Interviewer: The target is a DUF4387 domain-containing protein from Bacillota, and the site spans helices, strands and loops. The binder is a nanobody, numbered sequentially rather than by an antibody scheme.

Target: MAETKNIRELVDVIRSKNAGPYEITFDFIFKSFDIYEKVKASKVINERLIAELYDIAIEDVISVINYDQAKAIKATIVRPRSSGAVGETDVYGAQQHAPLLSIEVPWERSKYEED

Starting nanobody: QVQLQESGGGLVQAGGSLRLSCAASERSSSIIDLGWFRQGPGKEREFAAAIGWDTGRTYYADSVKGRFTISRDNDKNTVYLQMNSLKPDDTAVYYCAALVLRELPDGGYSILWGYWGQGTQVTVSS

Folding the sequences together gives this model.
């Protein structure tokens, strides 16, 4: 069966920033167009996955958008309500990225294998 | 600021083994993983293996899975890559790298491979 690749193998960077008082945006910026196209085609990064990763209702995933020219996928969510001690500290920032690093992308090793 | 130092590279016959080490100059709360990339002749640098600094979870490229084992010694701020059943295609410069969480000037954050070692040559003869 095809193996998976963890997201950390595939991106140049994952960015997050506040998109307003109650919204967070995540950007996945991929290493190459070939990698980006494979991840986009897999549809693994979608509203349901993001909702599951952050334990939020799917309605609180505002958008998941592909940006072909930037080799990027952008997800925007409503900030999780269960974080009663939510601060602007670096410690909390680190915690909000951890779920994204669990993403596994189905990966076929064919003649189009990245090299 | 973290400095990474690789060691253990060298020349080995096909089927042989080598053990690479990477020592980090300090323990930093911003480090998520330590890992290894490699760059063979005429190829782009590629991911080989990583281990979570706090979690201990391991990740391997398909090309090395089953032959390479990554491990850590947190007391020494060191990760090891045990490379068994080496093939000529494993010939490369092996780079230690740290996956880090970095605060941006606008108050956002990024996760990236932000620290890199100088590299150590591994040559596998046929």
């Amino acid at each position: 069966m095809a193996e998976t690749k963890n997201i950390r193998e595939l991106v140049d960077v994952i960015r997050s920033k506040n998109a307003g008082p109650y919204e967070i945006t995540f950007d996945f910026i991929f290493k190459s167009f070939d990698i980006y196209e494979k991840v986009k085609a897999s549809k693994v990064i979608n509203e349901r996955l993001i909702a599951e990763l952050y334990d939020i209702a799917i309605e609180d995933v505002i958008s998941v958008i592909n940006y072909d020219q930037a080799k990027a996928i952008k997800a925007t969510i409503v900030r999780p309500r269960s974080s009663g001690a939510v601060g602007e500290t670096d410690v909390y920032g680190a915690q909000q990225h951890a779920p994204l690093l669990s993403i596994e992308v189905p990966w076929e090793r064919s003649k189009y294998e990245e090299d | 600021q973290v400095q990474l130092q690789e060691s253990g590279g060298g020349l080995v016959q096909a089927g042989g083994s080598l053990r690479l080490s990477c020592a980090a100059s300090e323990r930093s709360s911003s480090i998520i993983d330590l890992g290894w990339f490699r760059q063979g002749p005429g190829k782009e640098r590629e991911f080989a293996a990583a281990i979570g600094w706090d979690t201990g979870r391991t990740y391997y490229a398909d090309s090395v899975k089953g032959r390479f084992t990554i491990s850590r010694d947190n007391d020494k701020n060191t990760v090891y890559l045990q490379m068994n059943s080496l093939k000529p295609d494993d010939t490369a410069v092996y780079y230690c790298a740290a996956l880090v969480l970095r605060e941006l000037p606008d108050g956002g954050y990024s996760i990236l491979w932000g620290y890199w070692g100088q590299g150590t040559q591994v040559t596998v003869s046929s």

Where do they meet?

Designer: Every structure and binding effect here is computed, not measured. The binder's CDR3 loop pairs with the target strand carrying Ile14 and Ser16 and reaches target His97 and Leu101. CDR1 and CDR2 meet target Arg8.

Interviewer: In CDR3, Tyr109 hydrogen-bonds backbone to backbone with target Ser16 and rests against Gly93 and His97. Could Tyr109→Phe cost the binder some grip?

Designer: No, the predicted grip tightens, making this mutant the incumbent, the design that further changes build on. Phe109 keeps the backbone bond and nestles among target Ser16, Phe26, Gln96, His97 and Leu100. Shedding the hydroxyl probably suits this partly hydrophobic pocket.

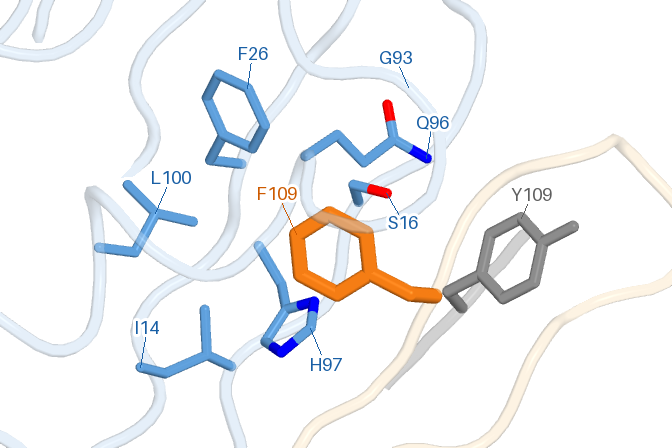
Tyr109→Phe, with the old side chain gray, the new one orange, and target residues including Ser16, Phe26 and His97 blue. Here and below, any dashes link polar atoms that lie close in one sampled model; the discussion ignores those that don't recur across predictions.

Interviewer: CDR3's Trp113 hydrogen-bonds to the backbone of target Arg8. Is Trp113→Phe an upgrade over the incumbent?

Designer: No, it's a predicted downgrade. Phe113 only grazes Arg8, and binder Tyr59 loses its hydrogen bond to that residue. Phenylalanine lacks tryptophan's ring NH donor, which likely matters here.

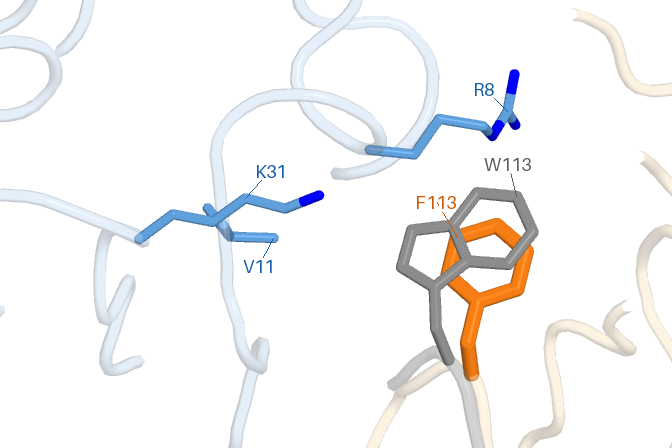
Trp113→Phe beside target Arg8, Val11 and Lys31.

Interviewer: CDR3's Ile111 pairs with the backbone of target Ile14 and touches target His97 and Leu101. What would you expect Ile111→Val to do to binding, if anything?

Designer: Probably weaken it greatly. No reliable bound arrangement emerges, so contacts can't be compared. Valine is one carbon shorter and may fall short of the target helix.

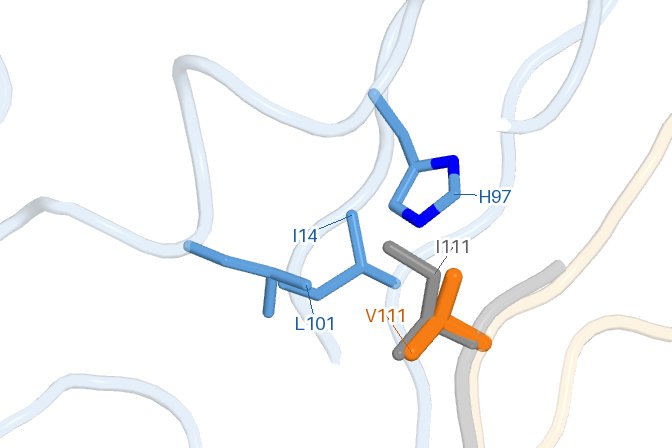
Ile111→Val beside target Ile14, His97 and Leu101.

Interviewer: In CDR1, Asp33 lies against target Arg8 and forms a salt bridge with it. Could Asp33→Glu loosen the binder's hold?

Designer: No, the modelled hold tightens, and Glu33 is kept. The bridge persists, and framework Phe47 gains contact with Arg8, though binder Tyr59 loses its hydrogen bond there. The longer acid may reach the arginine more comfortably.

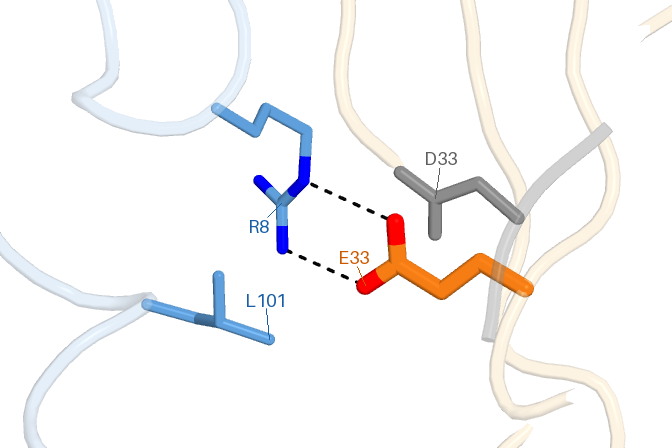
Asp33→Glu beside target Arg8 and Leu101.

Interviewer: CDR3's Gly108 skims target Ser16, Lys17 and Asn18, while Phe109 fills its pocket. Is Gly108→Ser/Phe109→Gly an upgrade?

Designer: No, it's computed to be a downgrade. Ser108 makes little contact, and Gly109 retains only the backbone bond to Ser16. The emptied pocket is a likely cause, though the two changes aren't separated.

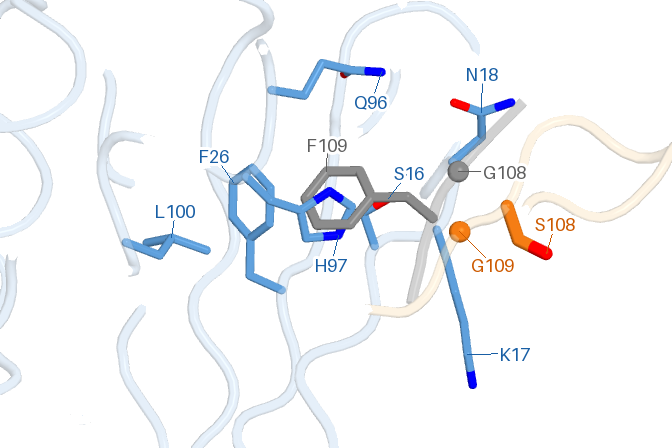
Gly108→Ser/Phe109→Gly near target Ser16, Lys17, Phe26 and His97.

Interviewer: CDR3's Leu99 leans on target Leu101. What should Leu99→Met/Phe109→Asp, which also replaces the pocket's ring, do to binding strength?

Designer: The prediction is much weaker binding. Met99 touches target Arg8 and Leu101, but Asp109 keeps only the backbone bond, and the binder shifts. A charge at a hydrophobic pocket is plausibly costly, although methionine may share the blame.

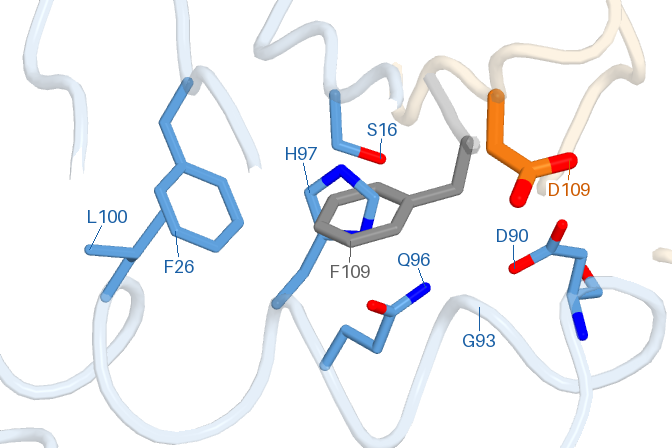
Phe109→Asp near target Ser16, Phe26, His97 and Leu100.

Interviewer: CDR3's Gly107 just brushes target Asn18. Could changing it along with the pocket residue, as Gly107→Gln/Phe109→Asn, cost some grip?

Designer: Yes, the predicted grip loosens. Gln107 only skirts the target strand, Asn109 holds the backbone bond without the pocket contacts, and the binder moves. That fits a need for hydrophobic bulk at 109, without isolating it.

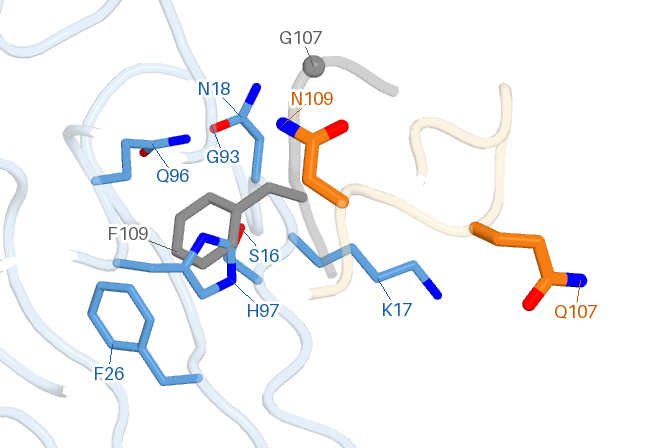
Gly107→Gln/Phe109→Asn near target Ser16, Asn18, Phe26 and His97.

Interviewer: CDR3's Leu112 sits against target Val13. Is Leu112→Phe a step up from the incumbent?

Designer: Yes, a predicted step up, and it carries forward. Phe112 still sits on Val13, while binder Leu104 loses contact with target Arg15. The contacts don't explain the gain; perhaps the broader ring covers the valine better.

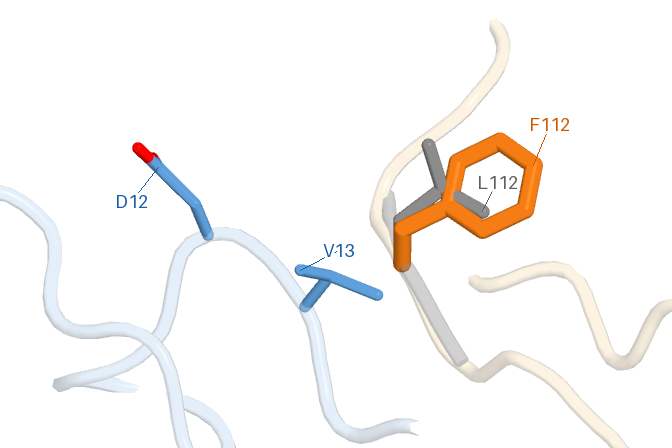
Leu112→Phe beside target Asp12 and Val13.

Interviewer: CDR2's Tyr59 touches target Arg8, and the binder's own Leu101, in CDR3, touches target His97. What do you expect from Tyr59→Ile/Leu101→Arg?

Designer: I expect stronger binding, and both changes join the incumbent. Ile59 contacts target Asn6 and Arg8, while Arg101 hydrogen-bonds to His97 and the backbone of target Gln95. Arginine's long reach and donor groups may suit that polar patch, but neither change can take the credit alone.

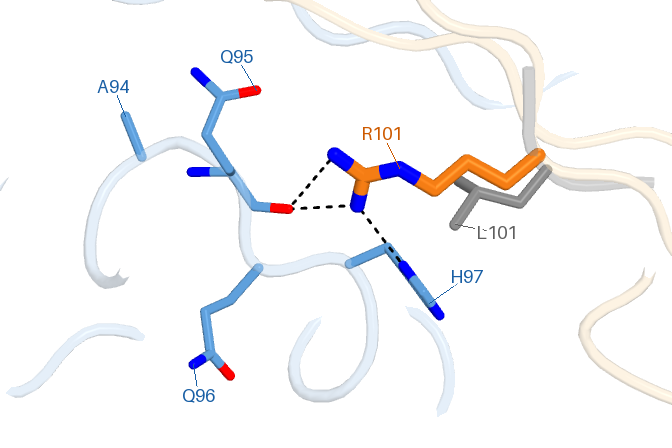
Binder Leu101→Arg beside target Ala94, Gln95, Gln96 and His97.

Interviewer: CDR1's Ile32 now rests on target His97, and Gly107 grazes target Gln95. Could Ile32→Leu/Gly107→Pro cost any grip?

Designer: No, the modelled grip stays about the same, so the incumbent stands. Leu32 keeps the His97 contact, and Pro107 remains at the fringe. Both positions seem to tolerate these replacements.

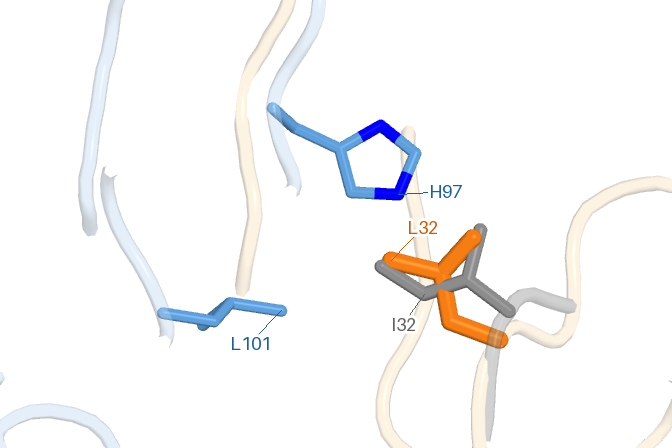
Ile32→Leu beside target His97 and Leu101.

Interviewer: Binder Leu99 still meets target Leu101. Is Leu99→Asp an upgrade?

Designer: No, it's a large predicted downgrade, with no dependable placement on the target. Pressing a carboxylate against leucine probably strips away its water without supplying a polar partner.

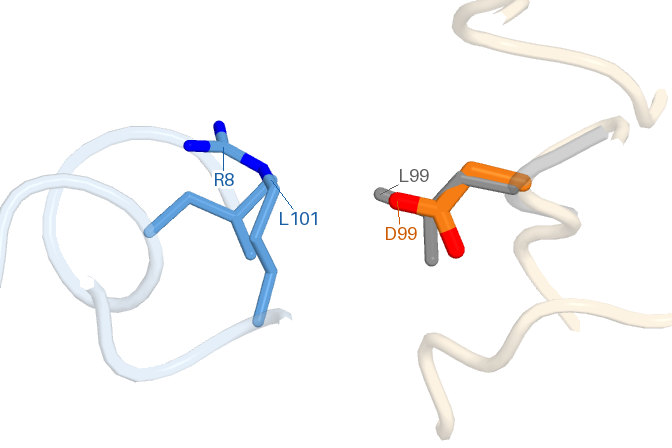
Leu99→Asp, laid onto the incumbent's pose, near target Arg8 and Leu101.

Interviewer: Binder Glu33 makes the salt bridge to target Arg8. How would Glu33→Met affect binding, if at all?

Designer: It's expected to weaken it sharply, and the bound structure becomes uncertain. Methionine has similar length but no charge, which suggests that the charge pairing matters.

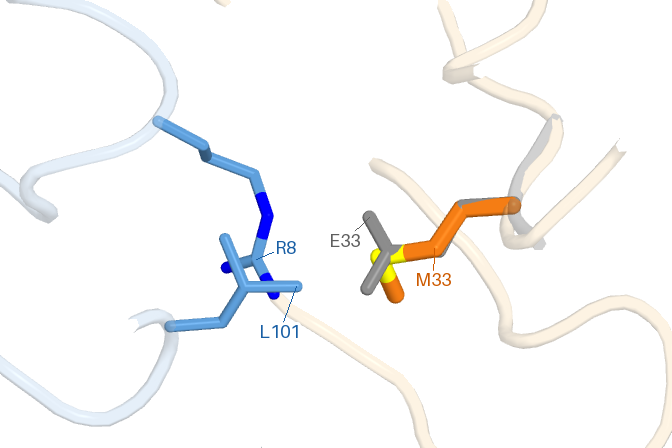
Glu33→Met, laid onto the incumbent's pose, near target Arg8 and Leu101.

Interviewer: Could Glu33→Asp, restoring the original acid in that bridge, cost some grip?

Designer: Yes, the computed grip loosens. The bridge survives, but binder Phe47 leaves Arg8, and framework Asp62 loses its hydrogen bond to the backbone of target Thr4. Despite some new contacts elsewhere, glutamate's extra reach again appears to seat the binder better.

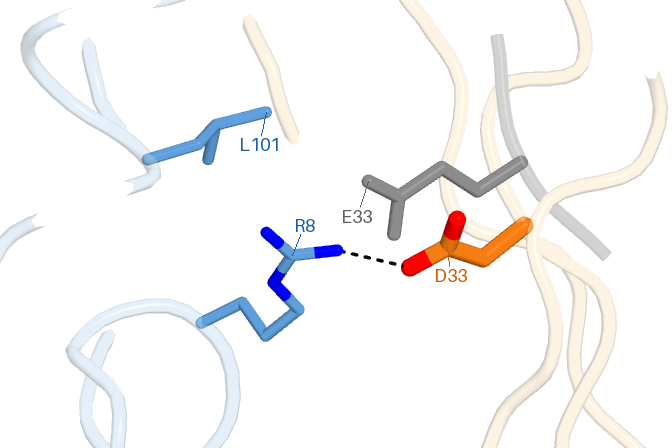
Glu33→Asp beside target Arg8 and Leu101.

Interviewer: Binder Ile59 contacts target Asn6 and Arg8. Does Ile59→Val improve on the incumbent?

Designer: No, it's predicted to be a sideways move, so Ile59 stays. Valine keeps Arg8 and gives up Asn6, suggesting that the latter contact adds little.

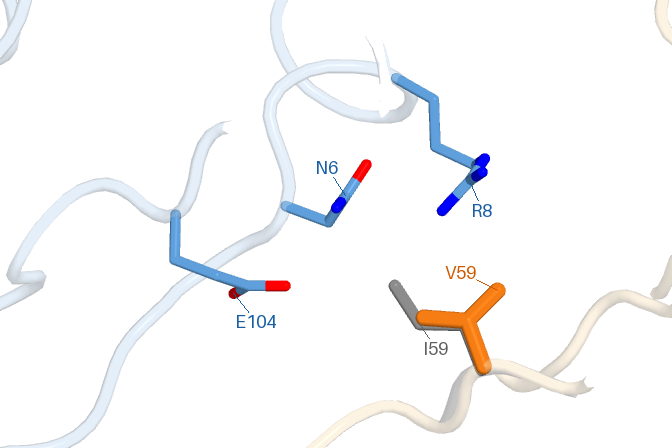
Ile59→Val beside target Asn6, Arg8 and Glu104.

Interviewer: Binder Phe109 now lies among target Ser16, Gln95, Gln96, His97 and Leu100. What would you expect of Phe109→Met?

Designer: Probably weaker binding. Met109 keeps the backbone pairing and His97, but touches target Gly93 and Ala94 in place of the ring's other partners. Binder Arg101 also loses its bond to His97. Hydrophobicity alone seems insufficient without the ring's shape.

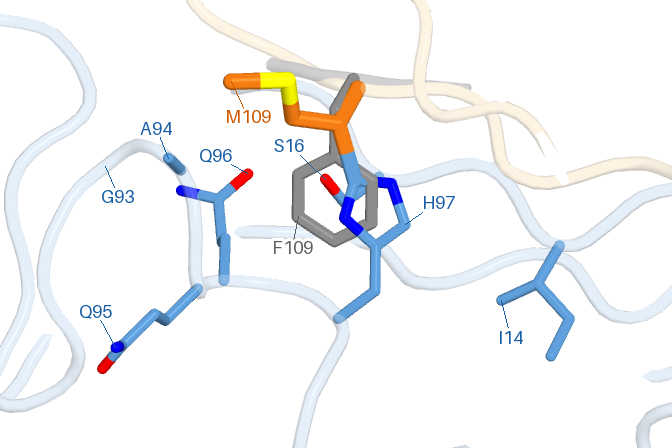
Phe109→Met near target Ser16, Gly93, Ala94 and His97.

Interviewer: Binder Phe112 covers target Val13. Could Phe112→Met weaken the hold?

Designer: Yes, the predicted hold slackens. Met112 still touches Val13, so the contacts offer no clear reason. With leucine also trailing phenylalanine, a flat, rigid ring may fit best.

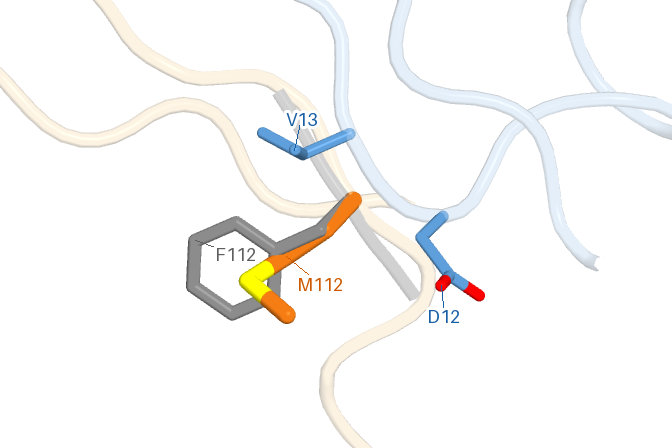
Phe112→Met beside target Asp12 and Val13.

Interviewer: In CDR3, Leu99 rests on target Leu101, and Ser110 lightly brushes target Val13, Ile14 and Arg15. What should Leu99→Pro/Ser110→Pro do to binding?

Designer: It's predicted to weaken it severely, leaving no trustworthy bound structure. Proline restricts the backbone and lacks an amide hydrogen, so it could disrupt strand pairing around 110 or distort the loop at 99. Either or both may be responsible.

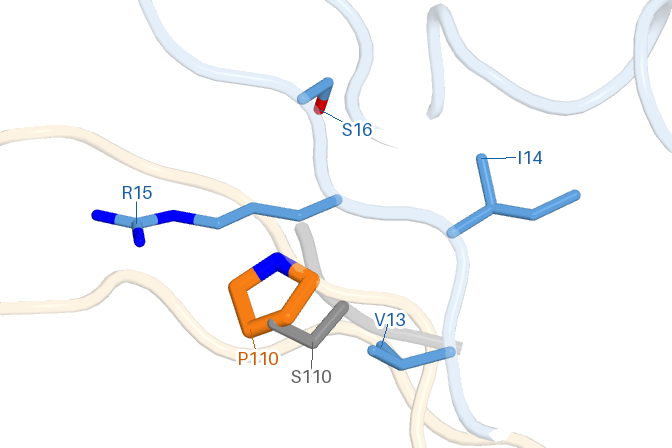
Ser110→Pro beside target Val13, Ile14, Arg15 and Ser16.

Interviewer: Which design comes out best overall?

Designer: The one carrying Asp33→Glu/Tyr59→Ile/Leu101→Arg/Tyr109→Phe/Leu112→Phe. Its predicted binding is far better than the starting nanobody's, and its interface is confidently modelled.

Final nanobody: QVQLQESGGGLVQAGGSLRLSCAASERSSSIIELGWFRQGPGKEREFAAAIGWDTGRTIYADSVKGRFTISRDNDKNTVYLQMNSLKPDDTAVYYCAALVRRELPDGGFSIFWGYWGQGTQVTVSS

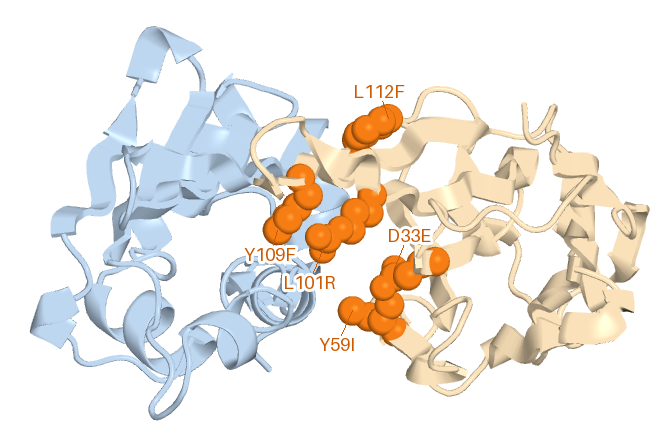
The final complex, with the target pale blue, the binder pale orange, and side chains that differ from the start as orange spheres.

Interviewer: What does this target want from a binder?

Designer: The predictions favor a CDR3 whose backbone pairs with target Ile14 and Ser16, supported by well-fitted hydrophobic side chains. That means Phe109 in the pocket by target His97 and Leu100, Ile111 against His97, Phe112 over target Val13, and Leu99 on target Leu101.

Around target Arg8, they favor an acid at binder position 33, preferably glutamate, and Trp113 for its hydrogen bond. Binder Ile59 and Arg101 are favored as a pair, with valine about as good at 59.

They argue against losing the charge at 33, shortening Ile111, swapping Trp113 for phenylalanine, replacing the phenylalanines at 109 or 112, putting aspartate at 99, or introducing prolines together at 99 and 110.